Researcher: The target is a PD-(D/E)XK nuclease family transposase from Sphingobacterium, possibly just one domain of it: MKLHCVGSGGEVFLVELKLQNQDFFFDRAVSYTSRTISRLAKKGKEGNDYELPPIYFVAVLGFRLDISNREKHYYNGKIIDELDQEVLYPKLSYRLLLLPNFNKSKTELPTIMDQWMYLMKHLDEIEELPNYLDKRIFSRMFHPRVCF

The starting binder is an antibody Fv, numbered sequentially along each chain: VH: EVKLHQSGAELVNPGASVKISCKAPGYNILYITIEWVKQRPGHGLEWIGEILPYRGKTNYNEKFKDKATFTADTSSNTAYMQLSSLTSDDSAVYYCAKINYNYWGQGTTVTVSS VL: DIELTQSPSSMYASLGERVTITCKASQDISYNINWFQQKPGKSPKTLIYHAKNLQDGVPSRFSGSGSGQDYSLIISSLEFEDMGIYYCLQDVSLPLTFGGGTKLELK

Computed backbone of the complex, before any changes:
């Protein structure tokens, strides 16, 4: 499932739910975001063709990536300077929600993200998740206003 | 079809070392996690550990930390496991694998002669 | 280390029979279990990952179930090519650990 959402401040959220494993997932994610960025740079309004809104790629994965930490279930990847670890470019981030690494119990869900990840991991224990509920929970996590 | 390809069978003396290779066509070995597994007759499967070469990250089963050493050579696109100070207990079939993607090497039989 | 106890250690079953192999973990592993099939002289083959996800190319007669500490591999209708040894593996914490295996033989 793929969603394109726009936040109240013009932020673009590219949301992907992928429960089945996929070879070259991160390569495909970079390809997808690059094509989307190219289209956004050419969007109508008489703005700057080269100025981008903040762009967030958000993936919820039901499979393990080639990342060694099995306890970390949330990653926020940004463009950084390796020497001082400062954010070099703040308008592009890759956020990963790794369900295999999310192992909190029903009583350990203090944040909205925890509650959402628990729900997504236990989908087969519930009948169906209403589409509007997914959007509402996602909106509260990332503050988007519109999804396409 | 993507498969892992391992080096051939080894017959070695006690106390020696052996180095098993694992090639991953279709991947750049630098960016993938390779897992190593031991299988002895009647003992099932044992996880030896894993390597992710990009960060030099290795995780060893404590049982094997003094037995096995993982390396990778990006120029030859090959992962390696070295087994040292071999004994008869090291006689086994050894696999490299990317387990969740059903990529298993064909296995390398190591026989430690007595 | 997390121990996985597979049951049964061996079994006989007839063609077309529903087969269930169980794997009990020493602690909650939160769906972090994988199932493998190994035929004589061959490498293991991944069937199920993350408790319930069918690996590409695996027949739909295979399925996984369970939660918490208790998991099962199910073959809905046994076929001749399903004979072999089945293993579970937990990947929630290091070291990764395998179950002892279940040898499935045709009656």
């Amino acid at each position: 499932m793929k969603l394109h959402c726009v936040g109240s401040g013009g932020e673009v959220f590219l949301v992907e739910l992928k429960l089945q494993n996929q070879d070259f997932f991160f390569d495909r994610a970079v390809s997808y975001t690059s094509r989307t960025i190219s289209r956004l740079a050419k969007k109508g309004k008489e703005g700057n063709d080269y100025e981008l809104p903040p762009i967030y790629f958000v993936a919820v994965l039901g499979f393990r990536l080639d990342i060694s930490n099995r306890e970390k279930h949330y990653y926020n990847g940004k463009i950084i300077d390796e020497l001082d670890q400062e954010v070099l470019y703040p308008k592009l981030s890759y956020r990963l929600l790794l369900l295999p690494n999310f192992n909190k119990s029903k009583t350990e869900l203090p944040t909205i993200m925890d509650q959402w990840m628990y729900l997504m991991k236990h989908l087969d224990e519930i009948e169906e998740l209403p589409n509007y509920l997914d959007k509402r929970i996602f909106s509260r996590m990332f503050h988007p206003r519109v999804c396409f | 079809e993507v498969k892992l390809h391992q080096s051939g069978a080894e017959l070695v003396n006690p106390g020696a070392s052996v180095k098993i290779s694992c090639k991953a066509p279709g991947y750049n070995i630098l960016y993938i996690t390779i897992e190593w597994v031991k299988q002895r007759p009647g003992h099932g499967l044992e996880w030896i550990g894993e390597i992710l070469p990009y960060r030099g990250k290795t995780n060893y089963n404590e049982k094997f930390k003094d037995k096995a050493t993982f390396t990778a050579d990006t120029s030859s696109n090959t992962a390696y496991m070295q087994l040292s100070s071999l004994t008869s207990d090291d006689s086994a079939v050894y696999y490299c694998a990317k387990i969740n993607y059903n990529y298993w090497g064909q296995g390398t039989t190591v026989t430690v002669s007595s | 280390d997390i121990e996985l106890t597979q049951s049964p250690s061996s079994m006989y079953a007839s063609l077309g029979e529903r087969v269930t192999i169980t794997c009990k973990a020493s602690q909650d592993i939160s769906y972090n279990i994988n199932w493998f099939q190994q035929k004589p002289g061959k490498s293991p083959k991944t069937l199920i990952y993350h408790a319930k996800n069918l690996q590409d190319g695996v027949p739909s007669r295979f399925s996984g179930s369970g939660s918490g500490q208790d998991y099962s591999l199910i073959i809905s209708s046994l076929e001749f090519e399903d004979m072999g040894i089945y293993y579970c593996l937990q990947d929630v914490s290091l070291p990764l650990t395998f179950g002892g295996g279940t040898k499935l033989e045709l009656k």

Where does it sit?

Modeller: All structures and binding effects here are computed, and none is measured. Binder residues carry the label heavy or light, and all others are the target's. The heavy chain meets D23 and a loop bearing D66, S68 and R70. The light chain reaches Q20, N21, R64, P100, N103 and a helix bearing K121, H122, D124 and E125. Each trial is compared with the parent, the best design so far.

Researcher: What does the first trial, heavy L52→G + heavy N59→G + light Y49→N, do?

Modeller: It is predicted to diminish binding. The glycines give up contact with D66 and a faint touch on S68. Light Y49, in the framework, lies against N21 and hydrogen bonds to it and Q20, whereas asparagine keeps only a bond to N21. Lost surface contact is a plausible cause, though no single replacement can be blamed.

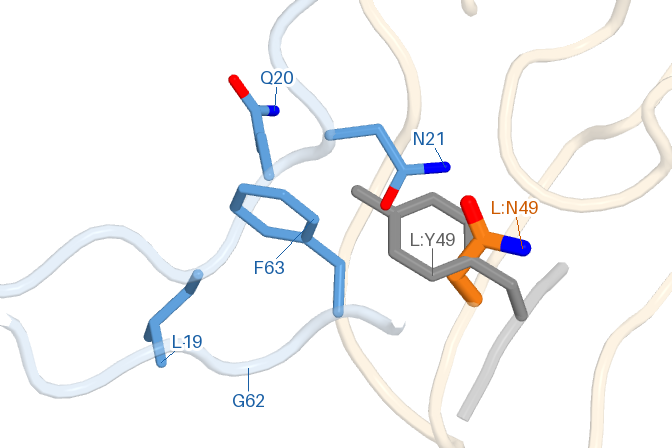
Light Y49→N near target L19, Q20 and N21, with the old side chain gray, the new one orange and target residues blue. Throughout, dashed lines are the polar contacts of just the one model drawn; a bond that most other predictions lack is treated as absent in the text.

Researcher: And light S30→Q, in CDR-L1?

Modeller: This is predicted to be harmless, with no real gain. Serine hydrogen bonds to N103 and K121. The longer glutamine reaches H122 and the backbone of N103 and K104, while its own backbone still holds K121. It seems to exchange one set of polar partners for a comparable one. The parent stays.

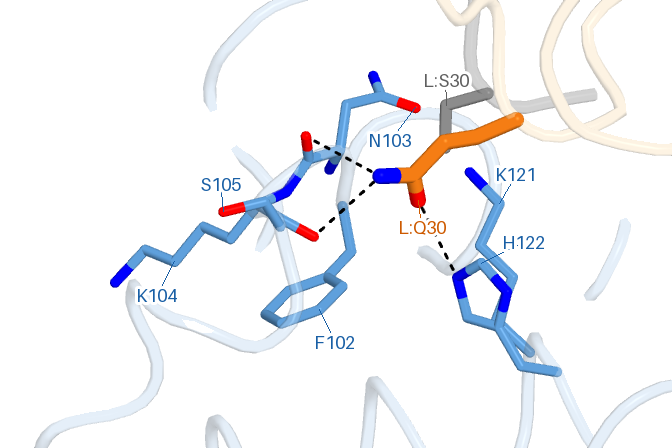
Light S30→Q beside target N103, K104, K121 and H122.

Researcher: How about heavy I32→R + heavy L52→Y + light D91→E?

Modeller: Predicted binding is about the same, so the parent stands. The arginine forms salt bridges with D23 and D66, and the glutamate in CDR-L3 bridges both R64 and R70, where aspartate bridges only R64. The tyrosine, however, merely grazes the loop that leucine rests against. Gains and losses may cancel, or exposed salt bridges may add little.

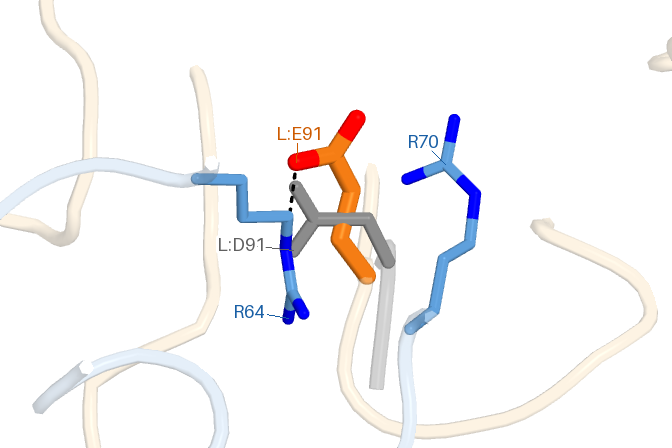
Light D91→E with target R64 and R70.

Researcher: What comes of heavy K57→R + heavy I99→L?

Modeller: The pair is predicted to boost binding and becomes the parent. In CDR-H2, lysine simply leans on S68, while arginine hydrogen bonds to the backbone of D66 and S68. Its guanidinium group offers several donors, which suits exposed carbonyls. Heavy 99, in CDR-H3, has no consistent target contact before or after, but an indirect contribution remains possible.

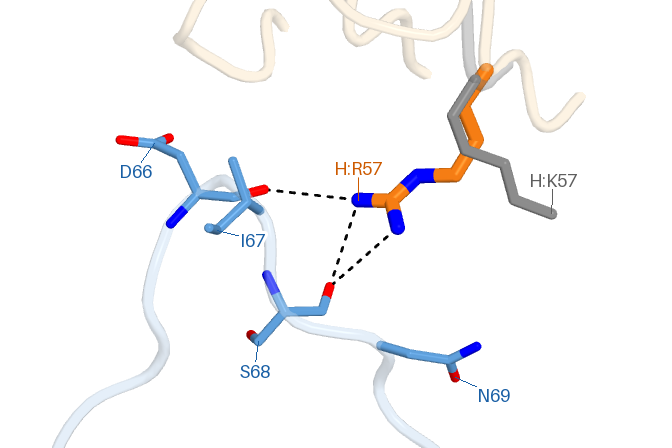
Heavy K57→R along the target loop from D66 to N69.

Researcher: What about heavy L52→Q alone?

Modeller: It is predicted to be helpful and is carried forward. Leucine in this parent touches I67. Glutamine keeps that contact and adds a hydrogen bond to the S68 backbone. Heavy R55 also gains a bond to the I67 backbone, and heavy N100 engages R64. I infer that a neutral amide helps the neighbouring residues settle against this polar loop.

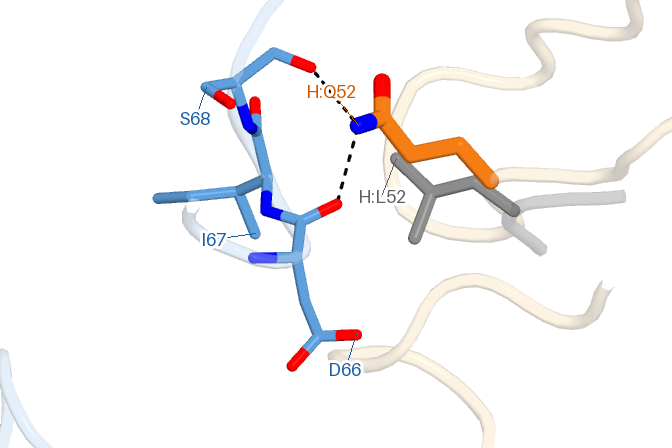
Heavy L52→Q next to target D66, I67 and S68.

Researcher: And heavy Q52→D at the same spot?

Modeller: The prediction is that it diminishes binding. Aspartate hydrogen bonds to both the side chain and backbone of S68, but leaves I67. Heavy T33 loses its bond to the D66 backbone, and heavy L99 slips off D66. A short, negative side chain may be unwelcome near that acid, despite the extra bond to S68. Glutamine stays.

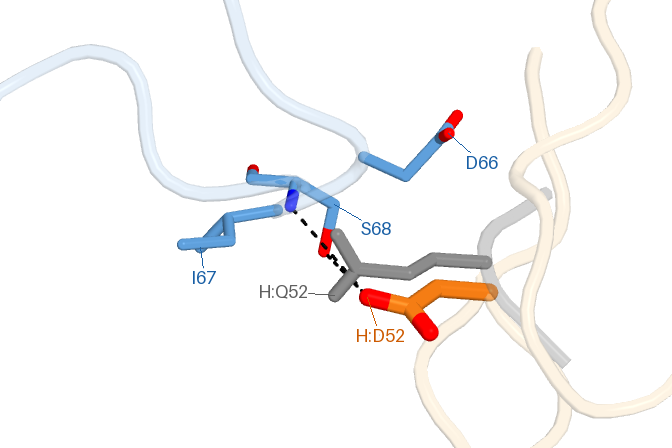
Heavy Q52→D facing target D66, I67 and S68.

Researcher: What happens with heavy Q52→P?

Modeller: Proline is predicted to be very harmful. It only brushes S68, losing glutamine's hydrogen bond and its contact with I67. Heavy I32 leaves D66, and heavy R55 lets go of the I67 backbone. Proline donates no hydrogen bond and restricts the backbone, so it may distort CDR-H2.

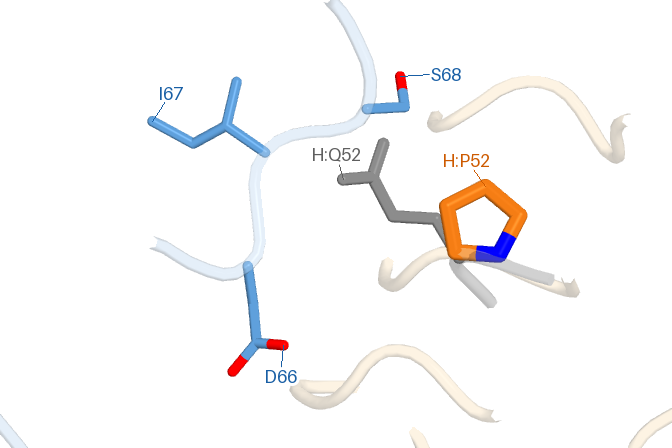
Heavy Q52→P alongside target D66, I67 and S68.

Researcher: How does heavy L99→R fare?

Modeller: It is predicted to be harmful. In the current parent, leucine nestles against R64 and D66. Arginine keeps the D66 contact and bonds to the backbone of L65 and S68, but loses R64 and brings positive charge close to R70. Repulsion probably outweighs the new bonds, and leucine is retained.

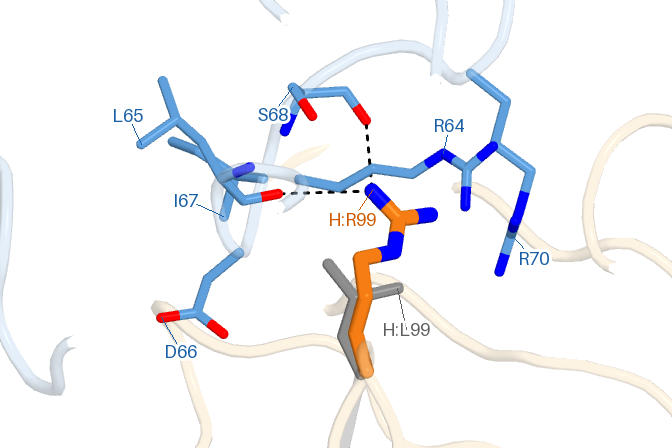
Heavy L99→R among target R64, L65, D66, S68 and R70.

Researcher: What of light Y31→R, in CDR-L1?

Modeller: Binding is predicted to diminish. Tyrosine lies against K121 and H122. Arginine still touches H122 and makes salt bridges with D124 and E125, yet across the interface heavy L99 loses D66 and heavy N100 loses R64. The ring may seat the antibody on this helix better than a flexible charged chain does, so tyrosine stays.

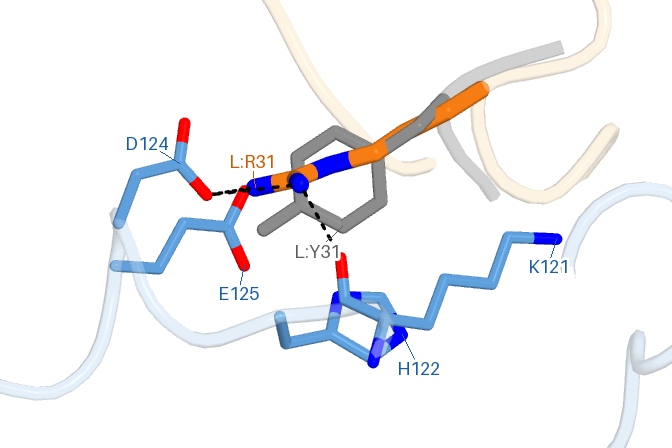
Light Y31→R at target K121, H122, D124 and E125.

Researcher: Next is heavy I32→V + light S30→Y + light L96→F. What is the result?

Modeller: Together they are predicted to diminish binding sharply. Valine still touches D66, and phenylalanine touches R70 as leucine does. Tyrosine lies against N103 and K104 but lacks serine's side-chain bond to K121. The same heavy L99 and heavy N100 contacts disappear again. Two bulky rings may shift the fit, although the local contacts do not explain so large a drop.

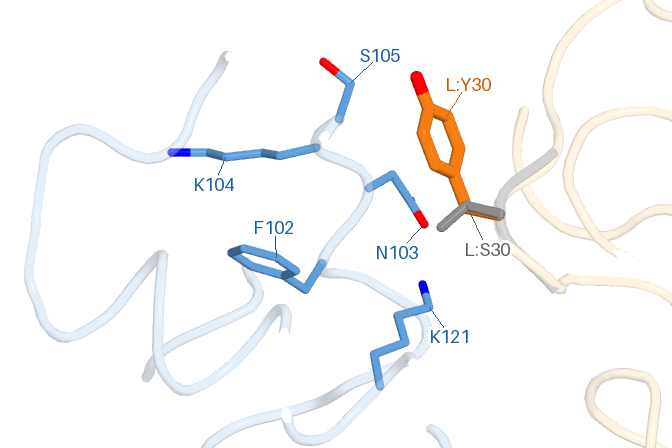
Light S30→Y near target N103, K104 and K121.

Researcher: And heavy N100→F + light V92→K?

Modeller: This combination is predicted to be harmful. Asparagine in CDR-H3 rests against R64 and hydrogen bonds to its backbone. Phenylalanine does neither, and bonds only to N21 through its own backbone. Lysine touches N103 just as valine does. Losing R64 is the more visible cost, but the added charge could matter too.

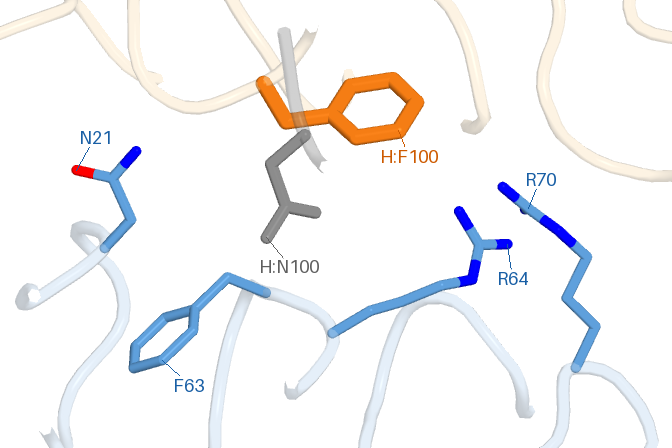
Heavy N100→F with target N21, F63, R64 and R70.

Researcher: What does heavy E50→Y do?

Modeller: It is predicted to diminish binding. This CDR-H2 glutamate forms a salt bridge with R70, which tyrosine hardly reaches. The bridge from heavy E35 to R70 goes as well. That suggests R70 prefers an acidic partner here, and the glutamate is kept.

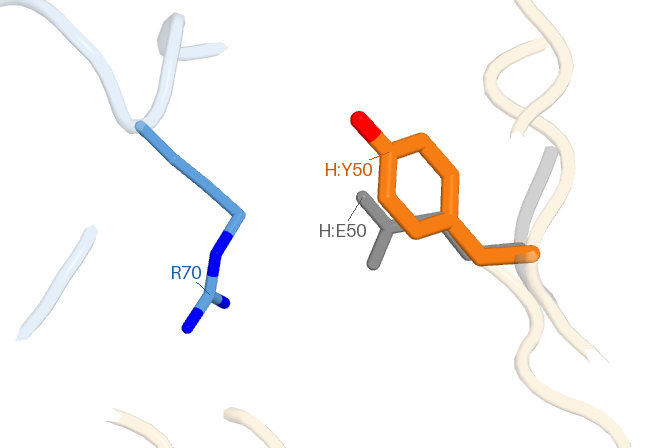
Heavy E50→Y opposite target R70.

Researcher: How about heavy R55→G + heavy R57→K + light Y49→D?

Modeller: The set is predicted to be strongly harmful. Glycine removes the bond to the I67 backbone, and lysine loses arginine's faint contact with S68 and N69. Aspartate only skims N21 and F63, where tyrosine covers and hydrogen bonds to Q20 and N21. Weakening two patches at once may explain the large effect. Both trials that shorten light Y49 fare worse, but neither isolates it.

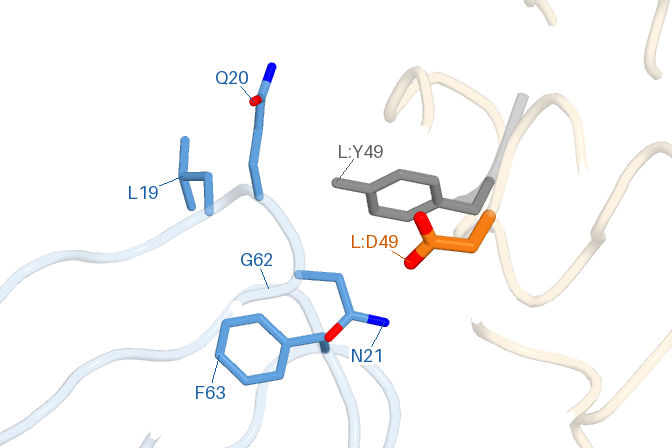
Light Y49→D near target Q20, N21 and F63.

Researcher: What about light S30→Q + light H50→L + light S93→K?

Modeller: These are predicted to boost binding, and all three enter the parent. Glutamine swaps serine's side-chain bond to K121 for one to H122. In CDR-L2, histidine touches K121, while leucine settles against G62, and neighbouring light Y49 gains bonds to the backbone of L19 and Q20. Light 93 has no lasting target contact either way. Glutamine alone is neutral in an earlier parent, so leucine fitting against the glycine is an attractive explanation, though unproven.

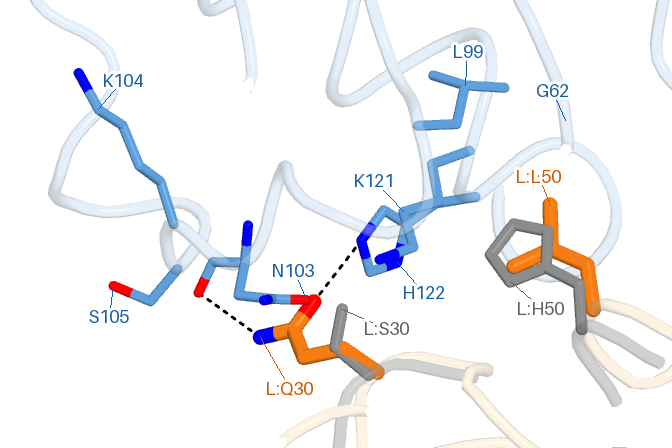
Light S30→Q + light H50→L with target G62, N103, K121 and H122.

Researcher: And light N53→T, also in CDR-L2?

Modeller: It is predicted to be harmless, leaving binding about level. Asparagine grazes L19, while threonine leans on Q20, and the light L54 backbone gains a bond to Q20. In exchange, light Y49 loses its hold on L19 and the Q20 backbone. The trade looks even, and the parent stays.

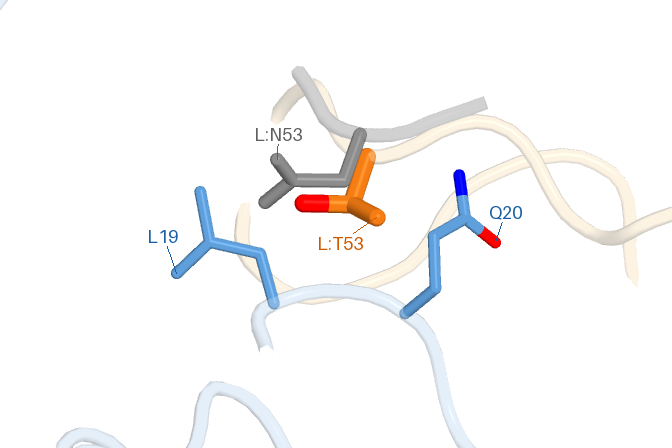
Light N53→T beside target L19 and Q20.

Researcher: Which design is best overall?

Modeller: The one with heavy L52→Q + heavy K57→R + heavy I99→L + light S30→Q + light H50→L + light S93→K. It is predicted to bind far better than the start, and its modelled interface is confident: VH: EVKLHQSGAELVNPGASVKISCKAPGYNILYITIEWVKQRPGHGLEWIGEIQPYRGRTNYNEKFKDKATFTADTSSNTAYMQLSSLTSDDSAVYYCAKLNYNYWGQGTTVTVSS VL: DIELTQSPSSMYASLGERVTITCKASQDIQYNINWFQQKPGKSPKTLIYLAKNLQDGVPSRFSGSGSGQDYSLIISSLEFEDMGIYYCLQDVKLPLTFGGGTKLELK

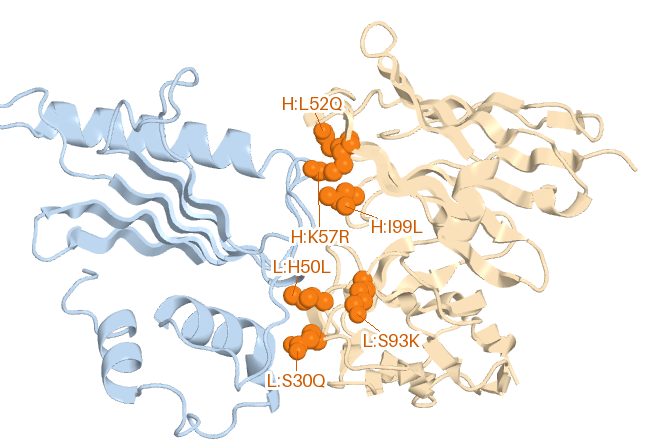
The whole final complex, with the target pale blue, the binder pale orange and side chains that differ from the start as orange spheres.

Researcher: So what does this target want from a binder?

Modeller: The predictions favor charge partners along the R64 to R70 loop: heavy E35 and heavy E50 for R70, light D91 for R64, and heavy K98 for D66. Heavy R55 and heavy R57 supply donors to the loop's backbone, heavy L99 gives uncharged contact, and heavy N100 offers a small amide to R64. Glutamine does best at heavy 52, though it makes no steady contact in the final model and may act through its neighbours.

Elsewhere they favor tyrosines, with light Y31 on K121 and H122 and light Y49 on L19 and Q20. The best design also has heavy Y27 on D23, a polar light 30, leucine at light 50 against G62, and light K52 paired with D124.

They argue against proline or aspartate at heavy 52, positive charge at heavy 99, and tyrosine in place of heavy E50. Less certainly, they discourage shortening light Y49 or putting rings at light 30 and heavy 100. Extra salt bridges alone do not assure better predicted binding, especially when existing contacts are lost in exchange.